# A helical minibinder on a thioesterase domain-containing protein

The binder covers a patch on an alphaproteobacterial thioesterase domain-containing protein, made up of a helix-to-strand junction, a short loop, and a stretch rich in proline and arginine. All structures and binding effects here are computed predictions, not experimental findings.

Target sequence: MTREHITTGEHAGWTRWRRDPDGRFASMLGDFFFRQAEAGDVHCRMETDRKHSNGLGYLHGGFIMSFIDMAMFAFIYRQLENHAAVTLSCATDFLSAGIVGKPIEASGEILKETGKMLFVRGLVTQDGVNLASFTGTMRKIPRPARTEADGRGERPVSSQVD

Starting binder: SKLLKMLDAAEDNDDLYDVWEAAEAYAEQNGVDFDAVYDQFEDEWNKADSFEGRKKVLRKIIKELEKEVRKKRAQ

Here is the predicted structure of the unmutated complex.
């Protein structure tokens, strides 16, 4: 699992997070991007297409919840340097239907960090419309991150995402 | 000690992960609660911001673990 800071093109200033290069669940959803905003909160973005749709032609609620889980791990990216993490809970309120083919975005923050726990909140938006609100609780696992299976020659990255 | 030799040889986070697992196994084998030992260093571990910093804190954890094992054996 690697992180790449993008310096040119349409995603300049974003970090692309390649979570599952072996075709596991997160990689099947598409490229995930995040950055820290000037106010200090973390912003996340994914492109959407037909594979993310439900039977009514809107964004699938399961996809949105998966995007939220990925966003929560992005919110805690600094803590992932020292820890693995697991999601203990995520409460989501769906507010509006999402449009397939437009980028989906999330923004949020850590509300509280203790020695063992992280509490986060955020919003999912699309073109300024609130699609969902969420809160989450994550447990820190204090062991160092392990490099993904494909090489010892790369810098360690967090392996606890998903 | 064997754990400290493993730690001294560590070159990256994958090596630190292996040392961590060995320390947990050593604690279990000797009836010591590894979580109780770790909790004494939790703030330092959370604040470590480099490989060398993480290595230093893990060294402290291992020394305390080995101290607790010696105390158990002396009883």
């Amino acid at each position: 699992m690697t992180r790449e800071h993008i310096t040119t093109g349409e995603h300049a200033g974003w970090t692309r997070w390649r979570r599952d290069p072996d075709g596991r669940f997160a990689s099947m959803l598409g490229d995930f991007f995040f950055r820290q905003a000037e106010a200090g909160d973390v912003h996340c973005r994914m492109e959407t297409d037909r594979k993310h749709s439900n039977g009514l032609g809107y964004l699938h609620g399961g996809f949105i919840m998966s995007f939220i889980d990925m966003a929560m791990f992005a919110f805690i990216y600094r803590q992932l340097e020292n820890h693995a993490a697991v999601t203990l809970s995520c409460a989501t309120d769906f507010l509006s239907a999402g449009i397939v083919g437009k980028p989906i975005e999330a923004s949020g923050e850590i509300l509280k960090e203790t020695g063992k726990m992280l509490f986060v909140r955020g919003l999912v938006t699309q073109d300024g419309v609130n699609l969902a609100s969420f809160t989450g609780t994550m447990r820190k696992i204090p062991r160092p991150a392990r490099t993904e299976a494909d090489g010892r020659g790369e810098r360690p990255v967090s392996s606890q995402v998903d | 000690s064997k754990l400290l030799k493993m730690l001294d040889a560590a070159e990256d986070n994958d090596d630190l992960y292996d040392v961590w697992e060995a320390a947990e196994a050593y604690a279990e084998q000797n009836g010591v609660d590894f979580d109780a030992v770790y909790d004494q260093f939790e703030d330092e571990w959370n604040k470590a911001d480099s490989f060398e910093g993480r290595k230093k804190v893990l060294r402290k954890i291992i020394k305390e673990l080995e101290k607790e094992v010696r105390k158990k054996r002396a009883q």

Helix 2 of the binder lies along target residues P142 to T147. Helix 3 meets the same prolines and reaches target G115, K116, N82 and H83, while the following loop and helix 4 also touch N82.

## Around target H83 and the prolines

If N46L is made, binding to the target is likely to be poorer. Binder N46, on helix 3, hydrogen-bonds to target H83. Leucine is similar in size but has no polar group, so the lost bond is a plausible cause, though the variant cannot be placed reliably on the target.

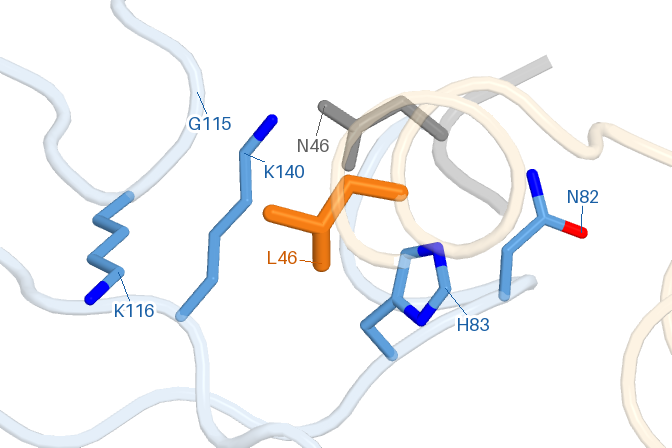
N46L, with the old side chain in gray, the new one in orange, and target N82, H83, G115, K116 and K140 in blue. Each close-up shows one of several predicted models, with close polar atoms joined by dashes; some don't hold up in repeat predictions, and the text doesn't count them.

When L16R is introduced, the modelled complex is weaker. Binder L16, on helix 2, rests against the ring of target P144. The variant's position is uncertain, but a long, charged side chain is presumably a poor substitute at this nonpolar contact.

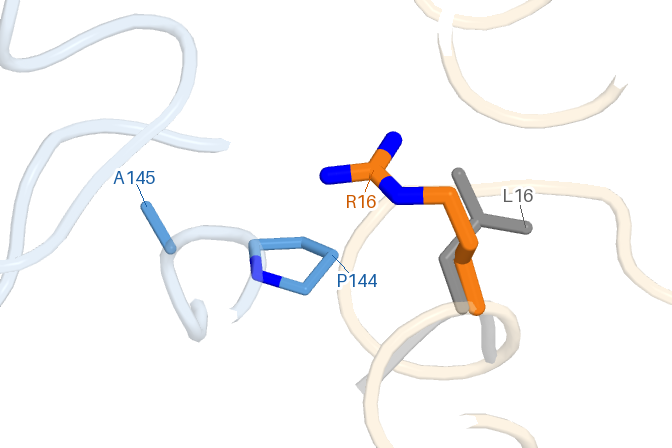
L16R, overlaid on the earlier pose, beside target P144 and A145.

The binder with N46W is a weaker predicted hit than the running best. A bulky indole replaces the small amide that bonds to target H83. Crowding may be the trouble, although there is no dependable arrangement in which to check it.

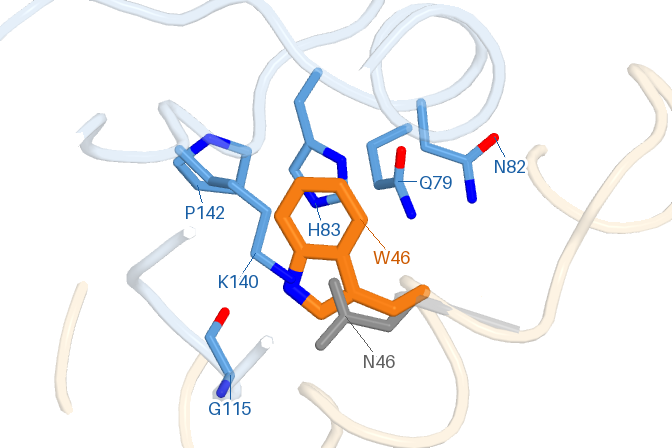
N46W, overlaid on the earlier pose, near target N82, H83, G115 and K140.

Here Y38M lowers predicted binding. Binder Y38, on helix 3, lies against target P142, and aromatic rings make good partners for proline. Flexible methionine probably cannot stand in for that flat face, though its own contacts remain unresolved.

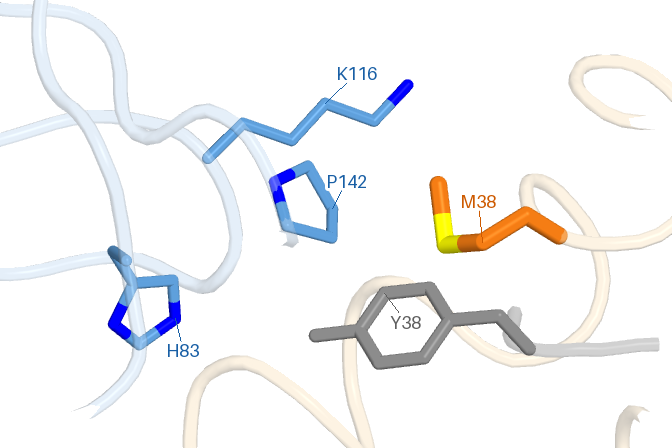
Y38M with target H83, K116 and P142.

Predicted affinity for the N46E variant goes down. Glutamate could in principle accept a hydrogen bond from target H83, but it is longer than asparagine, charged, and unable to donate one. No clear binding mode emerges, and polarity alone seems insufficient here.

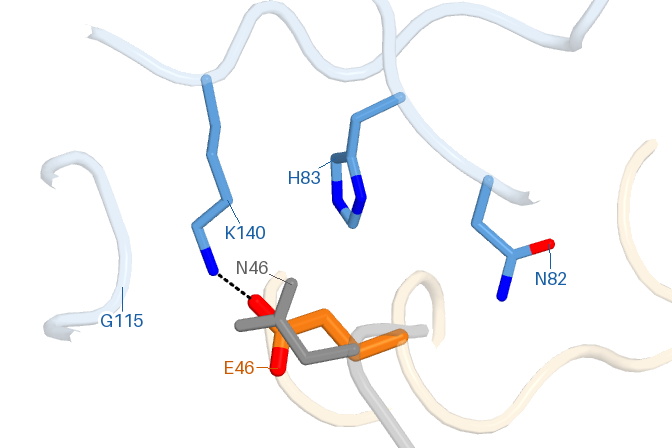
N46E with target N82, H83, G115 and K140.

## The target's arginine-bearing loop and N82

Relative to the running best, still the starting design, D18Q probably binds far better. Binder D18, on helix 2, forms a salt bridge with target R146, whereas glutamine makes no persistent contact. Binder W45 also loses its contact with target H83. These losses do not explain the gain, but they suggest that the salt bridge is dispensable. D18Q is carried forward.

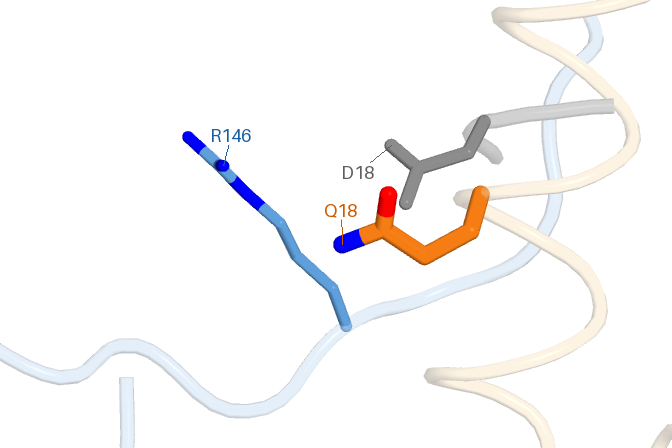
D18Q with target R146.

If R54H is made on this new background, binding is likely to be far poorer. In the running best, R54 on helix 4 lies against target N82 and hydrogen-bonds to it. The shorter, stiffer histidine may be unable to follow the same path, and the variant finds no trustworthy placement.

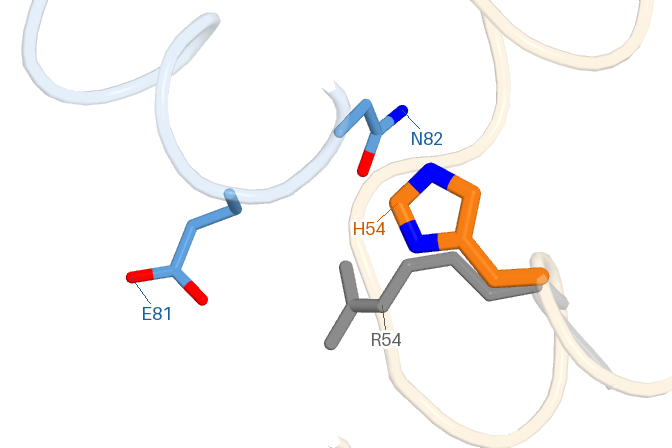
R54H, overlaid on the earlier pose, beside target E81 and N82.

When Y17A is introduced, the complex is predicted to be weaker. Alanine at this helix 2 position still touches target R146, as tyrosine does, but offers much less surface. Elsewhere, binder N13 gains a hydrogen bond to the backbone of target E81 and a contact with P144, and binder E21 gains a salt bridge with target R143. Binder L16 and W20 lose touch with target P144, as does binder W45 with target R143. The new contacts apparently do not repay the lost packing.

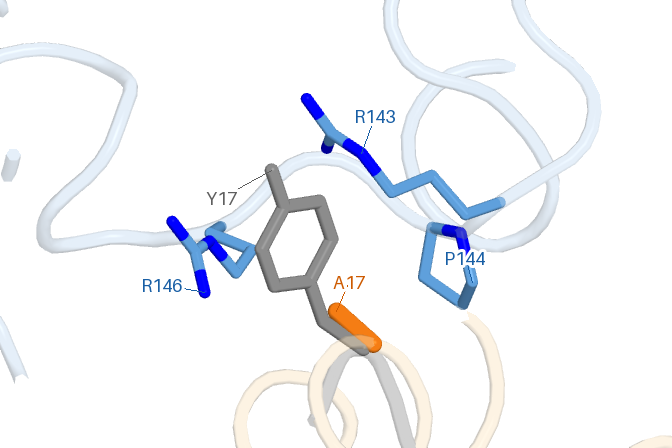
Y17A, with the old binder overlaid on the new pose, near target R143, P144 and R146.

The binder with W20E is a far weaker predicted hit than the running best. W20, on helix 2, spreads its indole across target P142, R143 and P144. Glutamate might seem a match for the arginine, but it cannot cover the prolines, which may be why no convincing complex emerges.

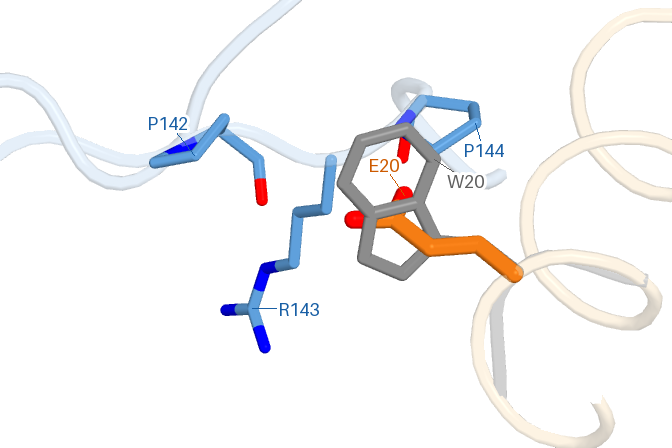
W20E, overlaid on the earlier pose, with target P142, R143 and P144.

## Target E81 to H83 and the K116 loop

Here N46G lowers computed binding. In the running best, binder N46 hydrogen-bonds to target H83, K140 and the backbone of G115, while glycine only grazes target N82 and H83. Binder Y17 gains a hydrogen bond to target R143, but binder E42 loses its packing against target K116. Together with the leucine, tryptophan and glutamate variants, this suggests a site suited to both the size and the bonding of asparagine.

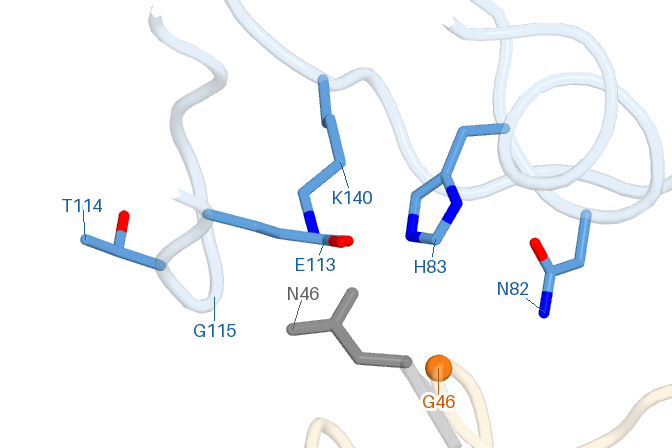
N46G with target N82, H83, G115 and K140.

Predicted affinity for the N13Q variant goes down sharply. Binder N13, on helix 2, only brushes target E81, P144 and A145 in the running best. Glutamine adds just one methylene, yet the binder's placement becomes uncertain. Such light contacts do not account for so large an effect.

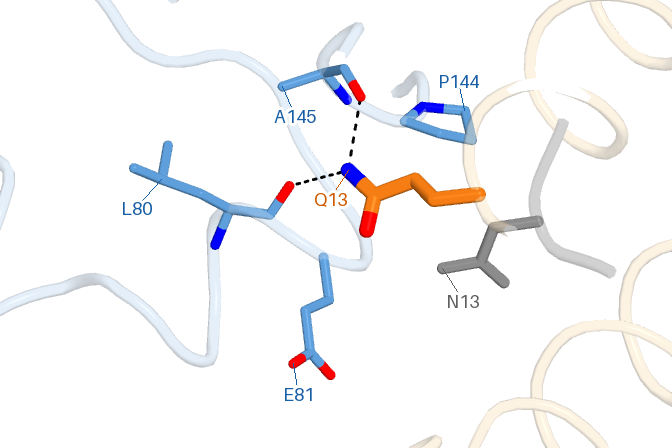
N13Q with target L80, E81, P144 and A145.

Relative to the running best, R54K probably binds far worse. Lysine keeps the charge but lacks the flat guanidinium of arginine, which bonds to target N82. Its contacts cannot be read with confidence, but positive charge alone appears not to satisfy this position.

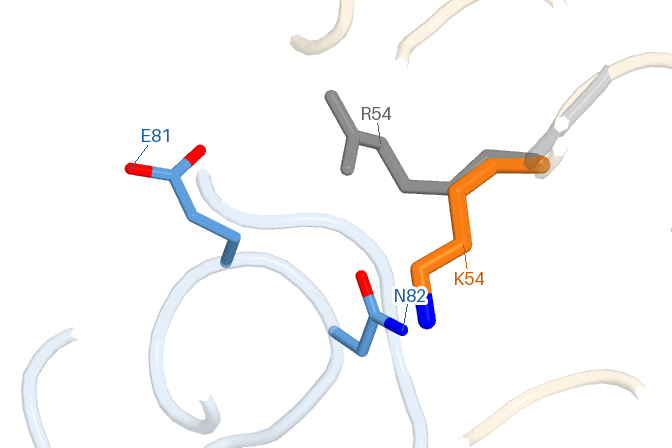
R54K, overlaid on the earlier pose, beside target E81 and N82.

If E42S is made, binding is likely to be much poorer. Binder E42, on helix 3, lies across target G115 and K116 and forms a salt bridge with the lysine. Serine has neither the reach nor the charge, so it probably forfeits both roles, though the resulting geometry is unclear.

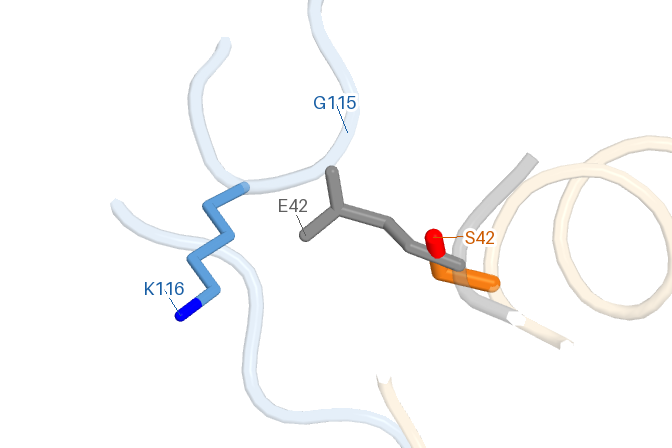
E42S with target G115 and K116.

## Target N82 and the stretch from P142 to T147

When R54M is introduced, the modelled complex is tighter. Methionine gives up arginine's hydrogen bond to target N82 but still lies against that residue, and it also reaches target P144. Binder W45 regains its contact with target H83 and adds one with P142. An uncharged, flexible chain seems to fit between these parts of the target in a way that histidine and lysine do not. R54M joins D18Q in the running best.

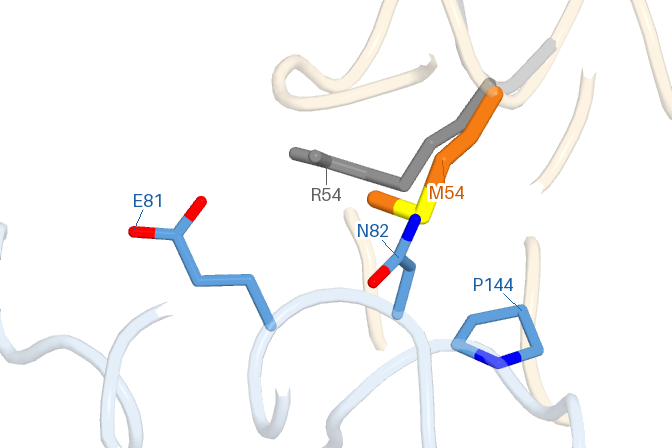
R54M, with the old binder overlaid on the new pose, near target E81, N82 and P144.

The binder with W20K is expected to be a far weaker hit than the running best. Lysine removes the broad ring covering target P142, R143 and P144, and the binder has no well-defined seat. Since both charges fare badly here, loss of the indole is a likelier cause than repulsion from R143 alone.

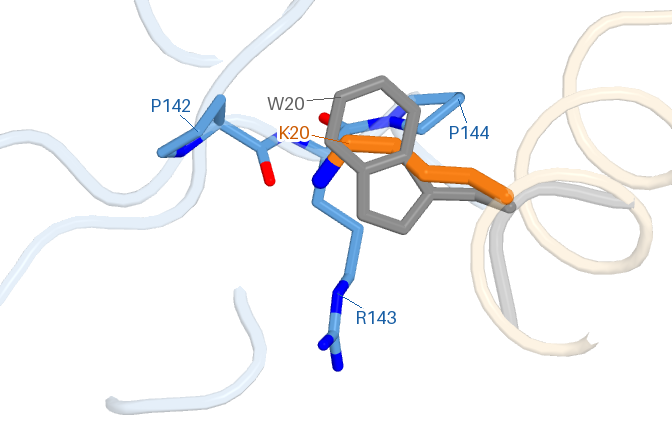
W20K, overlaid on the earlier pose, with target P142, R143 and P144.

Here D14S lowers predicted binding. Binder D14, on helix 2, sits against target T147 and hydrogen-bonds to its backbone, whereas serine only skims target A145 and T147. Binder N13 gains a hydrogen bond to target E81 and binder Y17 a contact with target P144, but these seem not to make up for the looser hold on T147.

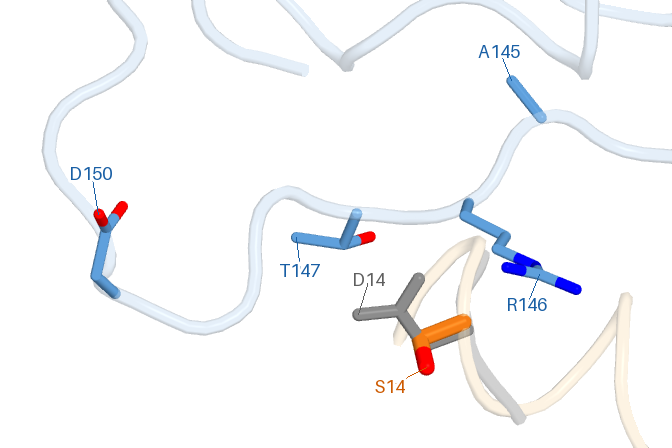
D14S with target A145, R146, T147 and D150.

Predicted affinity for the M54Y variant drops steeply. Binder M54 fits against target N82 and P144, and a rigid phenol ring may be too bulky for that space, however well aromatics suit proline elsewhere. Without a reliable model of the complex, this remains an inference.

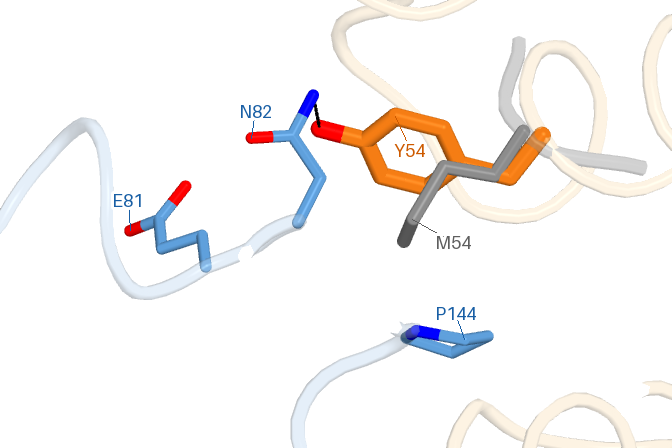
M54Y with target E81, N82 and P144.

## The interface as a whole

The best design overall carries D18Q and R54M. It is predicted to bind far better than the starting design, and its interface is modelled with confidence.

Final binder: SKLLKMLDAAEDNDDLYQVWEAAEAYAEQNGVDFDAVYDQFEDEWNKADSFEGMKKVLRKIIKELEKEVRKKRAQ

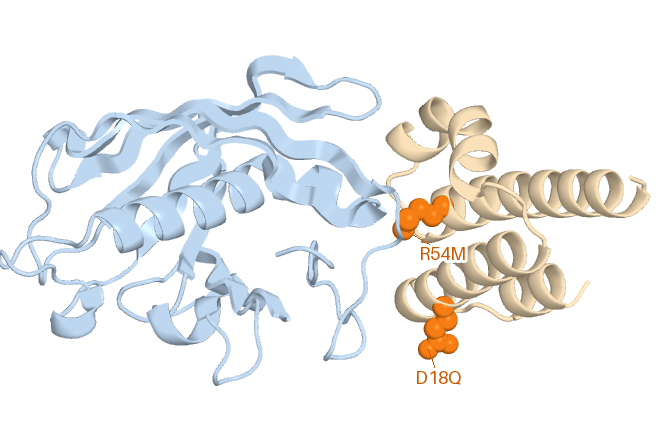
The whole final complex, with the target in pale blue, the binder in pale orange, and the D18Q and R54M side chains as orange spheres.

The predictions favor broad aromatic and nonpolar cover over the target's prolines and arginines. Binder W20 and W45 span target P142 to P144, with Y38 on P142, L16 on P144, and Y17 along R143 and R146. At binder position 54 they favor methionine, which touches both target N82 and P144, over arginine and especially over lysine, histidine or tyrosine.

Around this core, they favor polar groups of particular length: binder N46 for target H83 and the G115 backbone, binder E42 for target K116, and binder D14 for the backbone of target T147. Binder D39 also pairs with target K116, and binder W45 and A48 hydrogen-bond to target N82, though no variant tests these positions. Glutamine is preferred to aspartate at binder position 18, and asparagine to glutamine at 13, for reasons the contacts leave open.

In the binder, the predictions argue against putting charge at 16 or 20, removing the rings at 17 or 38, shortening 14 or 42, or replacing the compact amide at 46.